# Side-chain substitutions in a minibinder against a Coriobacteriia protein

The target was a putative nucleic acid-binding protein from Coriobacteriia, possibly a single domain of it.

Target sequence: MVVMDCSAVIEMCRNTQKGRALRQLLLEGEQVMAPDLLKIELRNVVWKYRRAGHLSEKEASLWIQTALGVVDSFVPSDVNIDEAYAEAVLREHPVYDMLYATLARRHACCLFTLDKRLVTVCQEMGVNCIEEVAL

Starting binder: MEYLVFRNKKALREFIKKYNLTVWRAKSRNSERFALFDKKGDLVLIVERRGNFFYVVKKFKALD

Structure prediction before any mutation:
């Protein structure tokens, strides 16, 4: 099982080299989980692209549908929002990101994100992320 | 490049240095996988740790 944030899901949909890598780092049959906040964040990203003239209505609808299809289960924010808020206060990091990080911690699973600041905070929390490493 | 197994971490590290590769690691309780990218950012290999060995599980681009 892995937790994905909006940045990872979007990158997978773009079929970039990074997106291909994310897909390949996901084990066969591995379940993808996310806070239901992802549904909101994704629509906000797509809305911005549409506002900027980069997407038609049909393209935006397809992108949302495809991206939501990456996630096997959405977790209601109520499940871990109090823990996420406590971590946001302690670490001075936005609560939105802490919803993802605390969810991954609860399930002892990796967080897929392209946000380097979130990766750094996850290291402090003992949460495994996909990260660039020196071997 | 043919299907490869790196005998240990040192062998993998030497390969990474030889080709100046960037490495992403995904680690969970049950698996440790690496995505290796070349200097252009192209995905080259997926490598999976199995005990002390590192198996090339998928190849995307030949190096040299």

All structures and binding outcomes here were computed rather than measured, so each is a prediction.

Step 1. Val23→Gln changed a residue in the binder's second strand that packed against the target's Val133 and shared a backbone hydrogen bond with it. The predicted result was a looser binder than the starting design, which remained the baseline. Gln23 kept both interactions, but the binder's Leu12 lost its packing on target Leu135, and Arg13 its hydrogen bond there. A flexible, polar side chain may have supported this greasy corner less well than valine.

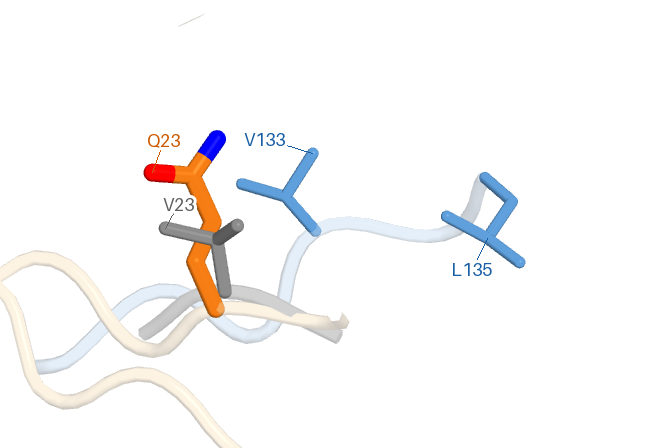
Val23→Gln beside target Val133 and Leu135, with the old side chain in gray, the new one in orange and target residues in blue. The close-ups each come from a single predicted structure, whose polar contacts are dashed; the description keeps to bonds found in a majority of the models.

Step 2. Leu12→Phe + Asn30→Tyr + Glu48→Leu altered a helix residue resting on target Leu135, a loop residue with no steady contact, and a strand residue grazing target Leu27. With these substitutions, affinity was predicted to rise, and the variant became the baseline. Phe12 still packed on Leu135, while Tyr30 and Leu48 made no steady contact. The binder's Arg33 shifted its hydrogen bond from the backbone of target Gln24 to that of Leu25 and gained a salt bridge with Glu30. That rearrangement may have helped, but no single substitution could be credited.

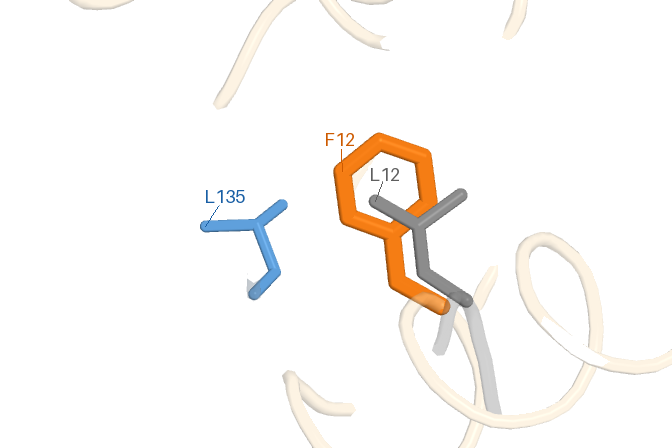
Leu12→Phe next to target Leu135.

Step 3. Asp42→Glu lengthened a binder loop residue that only brushed target Gln17. In this variant, the modelled hold on the target was essentially unchanged, and the baseline stayed. Glu42 reached far enough to pack on Gln17, but that contact apparently added little.

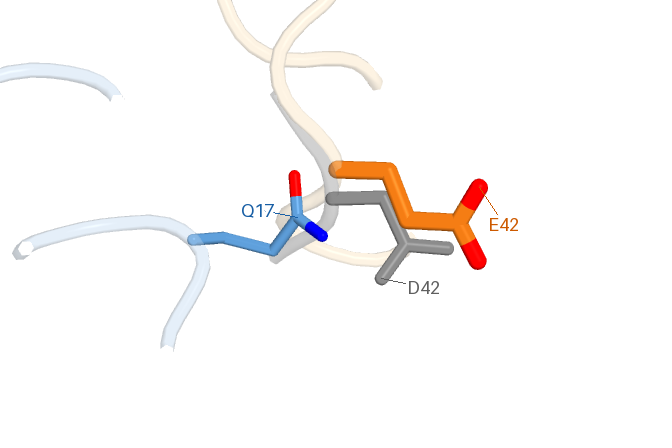
Asp42→Glu with target Gln17.

Step 4. Arg29→Lys + Ser31→Gly + Ile46→Ala replaced binder residues that respectively skimmed target Ala108, skimmed Leu27 and packed on Gln24. Carrying them, the binder formed a weaker predicted interaction than the baseline, so they were dropped. Lys29 packed on Ala108, Gly31 had no steady contact, and Ala46 still met Gln24. However, the binder's Lys58 let go of Gln24, and its Phe60 left target Arg20. Trimming isoleucine or putting flexible glycine in a strand could have unsettled the sheet.

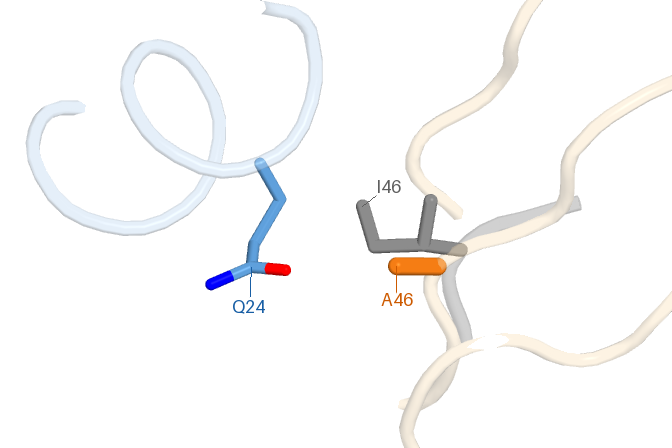
Ile46→Ala near target Gln24.

Step 5. Ala35→Phe enlarged a residue in the binder's third strand that sat against target Leu25. The computed outcome, relative to the baseline, was a large loss, and alanine stayed. Phe35 touched both Leu25 and Ile130, but the binder's Trp24 came off target Ala21 and its Arg33 came off Leu25. The ring probably wedged apart surfaces that alanine had allowed to meet.

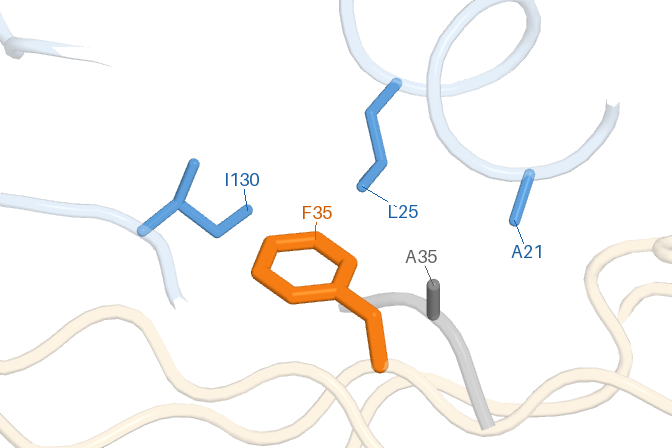
Ala35→Phe among target Ala21, Leu25 and Ile130.

Step 6. Next came Ala26→Met + Arg33→Met + Phe37→Met. The binder's Ala26 had packed on target Phe112 and Ile130, Arg33 had engaged Leu25, Leu27 and Glu30, and Phe37 had covered Gln17 and Ala21. Once these were introduced, the binder was predicted to be much weaker, and the set was discarded. Met26 added contacts with Leu25 and Cys110, but Met33 and Met37 hardly reached the target. Losing arginine's salt bridge and hydrogen bond, losing the aromatic ring, or crowding at position 26 could each have contributed.

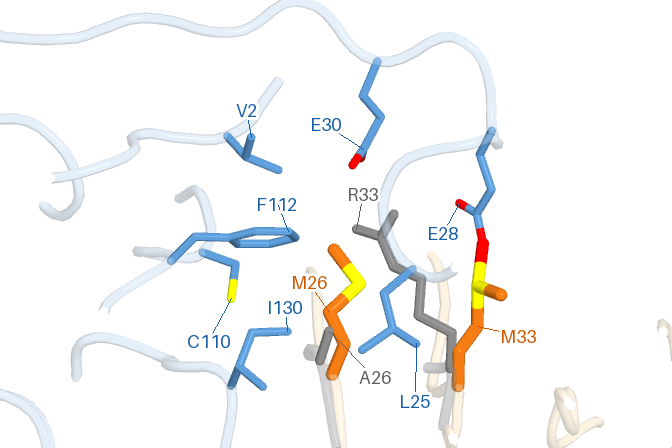
Ala26→Met + Arg33→Met, with target residues including Leu25, Glu30, Cys110, Phe112 and Ile130.

Step 7. Ala11→Glu added a charge to the binder's first helix, at a position without steady target contact. The prediction was a binder on par with the baseline, which was retained. Glu11 made no contact either, consistent with a site outside the interface.

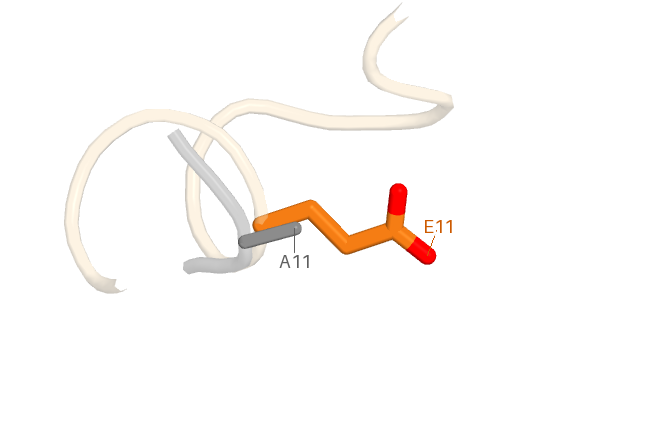
Ala11→Glu, with no target residue near enough to be drawn.

Step 8. Phe34→Lys exchanged a ring in the binder's third strand that packed on target Leu135. With lysine there, affinity was expected to fall sharply, so phenylalanine was kept. Lys34 only grazed target Leu25, and the binder's Phe12 and Arg13 also stopped packing on Leu135. The ring likely held together a hydrophobic pocket for the target's final residue, a job poorly suited to a charged side chain.

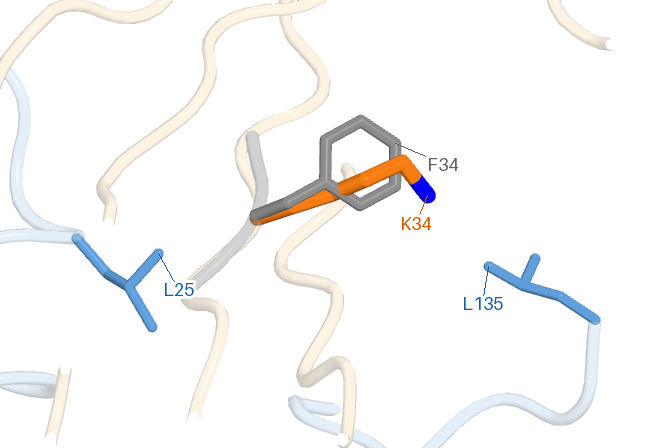
Phe34→Lys with target Leu25 and Leu135.

Step 9. Arg25→Glu + Leu43→Ala + Phe60→Met touched both sides of the interface. The binder's Arg25 had formed a salt bridge with target Glu131, Leu43 had packed on Arg20 and Ala21 while its backbone bonded to Gln17, and Phe60 had rested on Arg20 and Gln24. In this variant, the modelled grip was far weaker, and the baseline stood. Glu25 kept its backbone bond to Glu131 but replaced the salt bridge with a pairing of like charges. Ala43 and Met60 merely brushed Gln24. Both the charge reversal and the lost packing were plausible causes.

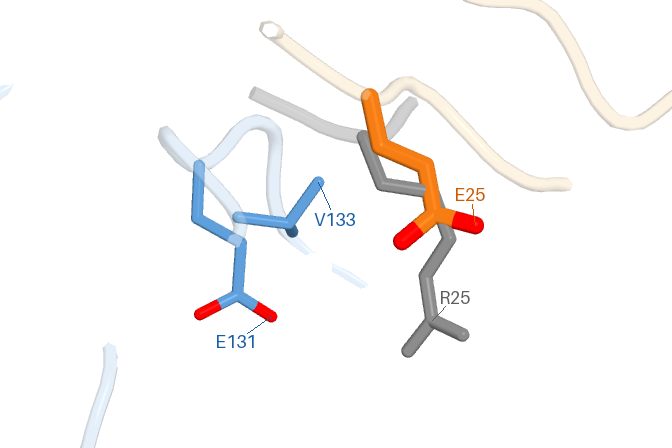
Arg25→Glu beside target Glu131 and Val133.

Step 10. Ser28→Asp changed a residue in the binder's second strand that lightly touched target Cys110 and Asn128. Carrying it, the binder formed a stronger predicted interaction and became the new baseline. Asp28 lay close to target Glu30, a like charge that would normally repel it, so the contacts did not explain the gain.

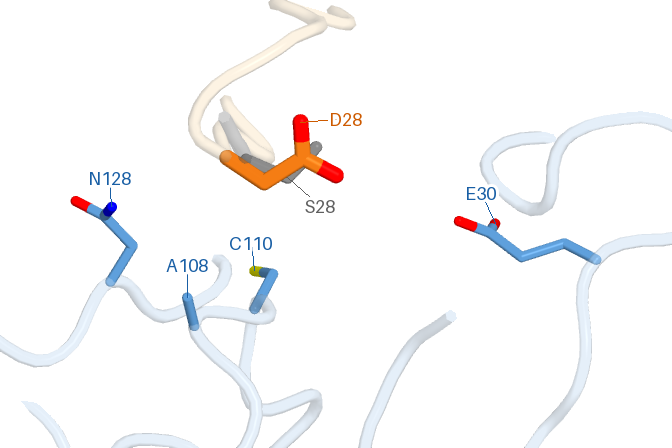
Ser28→Asp near target Glu30, Ala108, Cys110 and Asn128.

Step 11. Lys27→Tyr replaced the neighbouring binder residue, which also skimmed target Cys110 and Asn128. Against the baseline, the computed outcome was a wash, and lysine stayed. Tyr27 packed on Asn128 and bonded to it through its backbone, while the binder's Arg25 lost its salt bridge with target Glu131. These changes may have cancelled, or neither mattered much.

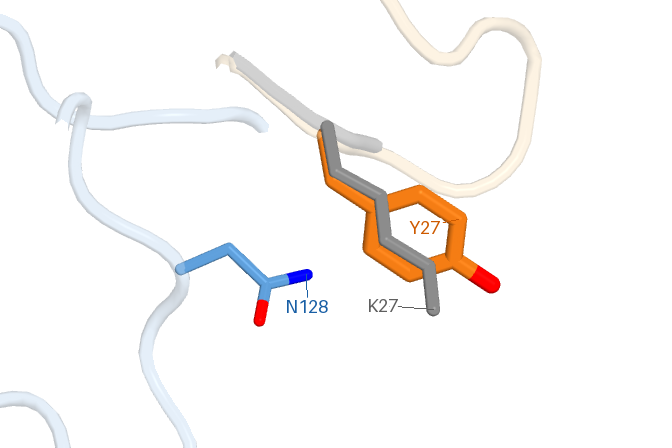
Lys27→Tyr next to target Asn128.

Step 12. Phe34→Leu + Leu43→Ala + Phe60→Asp replaced the binder's ring on target Leu135 and the side chains covering Arg20, Ala21 and Gln24. With all three in place, the binder became much weaker in the model, and none was carried forward. Leu34 only grazed Leu25 and Leu135, while Ala43 and Asp60 had no steady contact. Hydrophobic packing had thinned at both ends of the interface, which probably explained the loss, though the blame could not be divided.

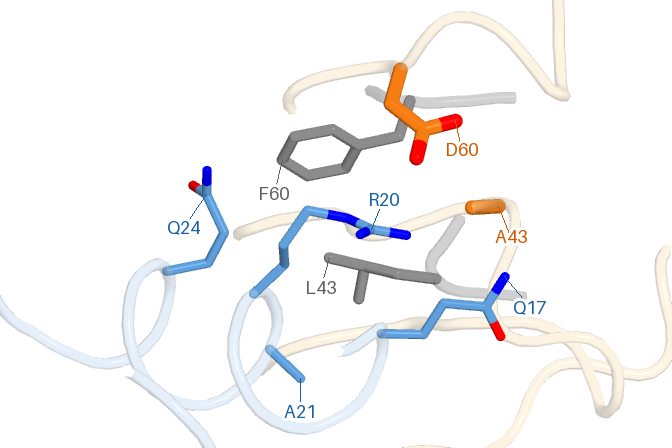
Leu43→Ala + Phe60→Asp with target Gln17, Arg20, Ala21 and Gln24.

Step 13. Asp42→Glu returned, now on the baseline containing Asp28, where the binder's Asp42 still just brushed target Gln17. The predicted result was a binder level with the baseline, so it was not adopted. As in step 3, Glu42 packed on Gln17 without evident benefit.

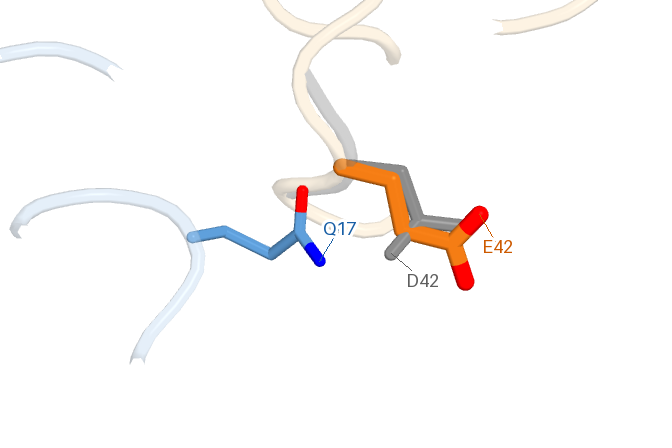
Asp42→Glu alongside target Gln17.

Step 14. Glu2→Arg + Asp42→Glu + Asn52→Arg combined that substitution near target Gln17 with changes at binder loop positions lacking steady contact. Affinity was expected to hold steady, and the baseline was kept. Glu42 again packed on Gln17, and neither arginine engaged the target, suggesting that positive charge away from the interface offered little.

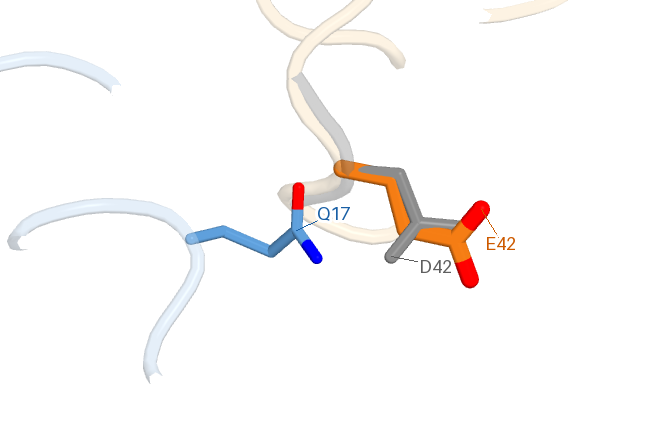
Asp42→Glu and nearby target Gln17.

Step 15. Arg29→Pro changed a binder loop residue that had no steady contact in this baseline. In the proline variant, the modelled hold was about the same, and arginine remained. Pro29 packed on target Ala108. The loop seemed to tolerate the rigid ring while gaining little from it.

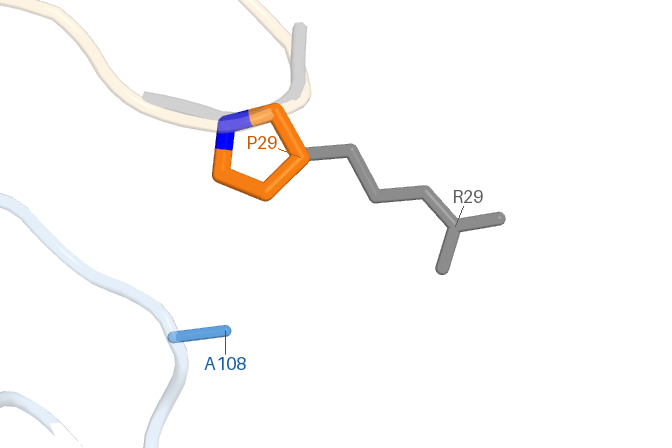
Arg29→Pro beside target Ala108.

Step 16. Phe60→Met, this time alone, replaced the binder's ring on target Arg20 and Gln24. Carrying it, the binder formed a predicted interaction that roughly matched the baseline's, and it was not taken up. Met60 kept the packing on Gln24 but not Arg20. The ring thus looked dispensable, which pointed to Arg25→Glu, Leu43→Ala or the combination as the source of the loss in step 9.

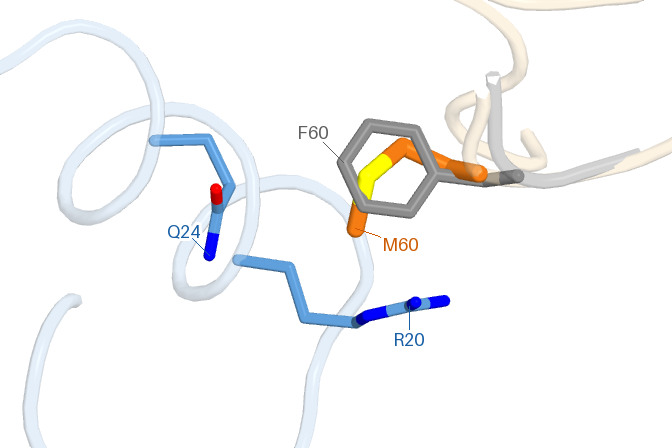
Phe60→Met with target Arg20 and Gln24.

Step 17. Phe37→Ala shortened a residue in the binder's third strand that lay over target Gln17 and Ala21. The computed outcome was a large loss against the baseline, and phenylalanine stayed. Ala37 made no steady contact, the binder's Trp24 lost target Leu22 and Ile130, and its Leu43 lost the backbone bond to Gln17. The ring probably braced its neighbours as well as covering the target helix, and its removal may also have contributed in step 6.

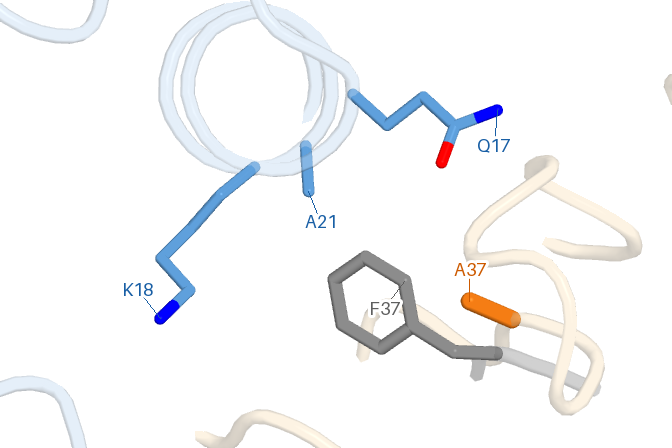
Phe37→Ala near target Gln17, Lys18 and Ala21.

The best design was the one from step 10, carrying Leu12→Phe + Ser28→Asp + Asn30→Tyr + Glu48→Leu. It was predicted to bind better than the start, with a confidently modelled interface in which its Leu48 also packed on target Leu27.

Final binder: MEYLVFRNKKAFREFIKKYNLTVWRAKDRYSERFALFDKKGDLVLIVLRRGNFFYVVKKFKALD

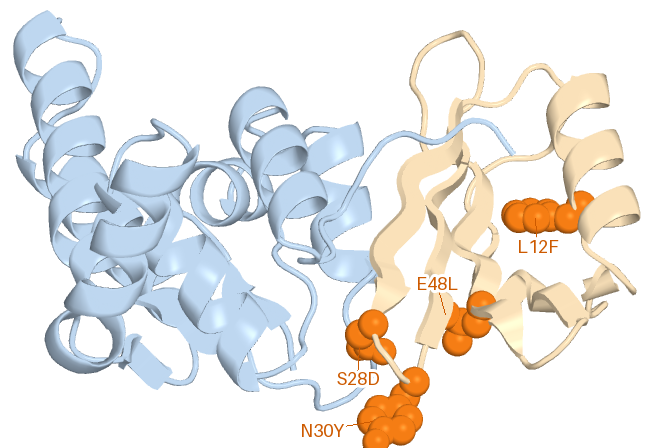
The final complex, with the target in pale blue, the binder in pale orange and side chains that differ from the start as orange spheres.

The predictions favored a binder that paired its second strand with target Glu131 and Val133 and kept hydrophobic packing on either side. Around target Leu135, that meant the binder's Phe34, Val23 and nonpolar residues at 12 and 16. Against the target helix, it meant a large ring at binder position 37 and a small side chain at 35. The binder's Trp24 spanned that helix and target Ile130, though it was never substituted. Its Arg25, Arg33, Leu43 and Ile46 looked worth keeping, on evidence from combined substitutions only. Asp28 and the step 2 trio were favored for less clear reasons, while binder positions 11, 27, 29, 42 and 60 each tolerated a replacement. The changes to avoid were glutamine at 23, lysine at 34, bulk at 35 and loss of the ring at 37.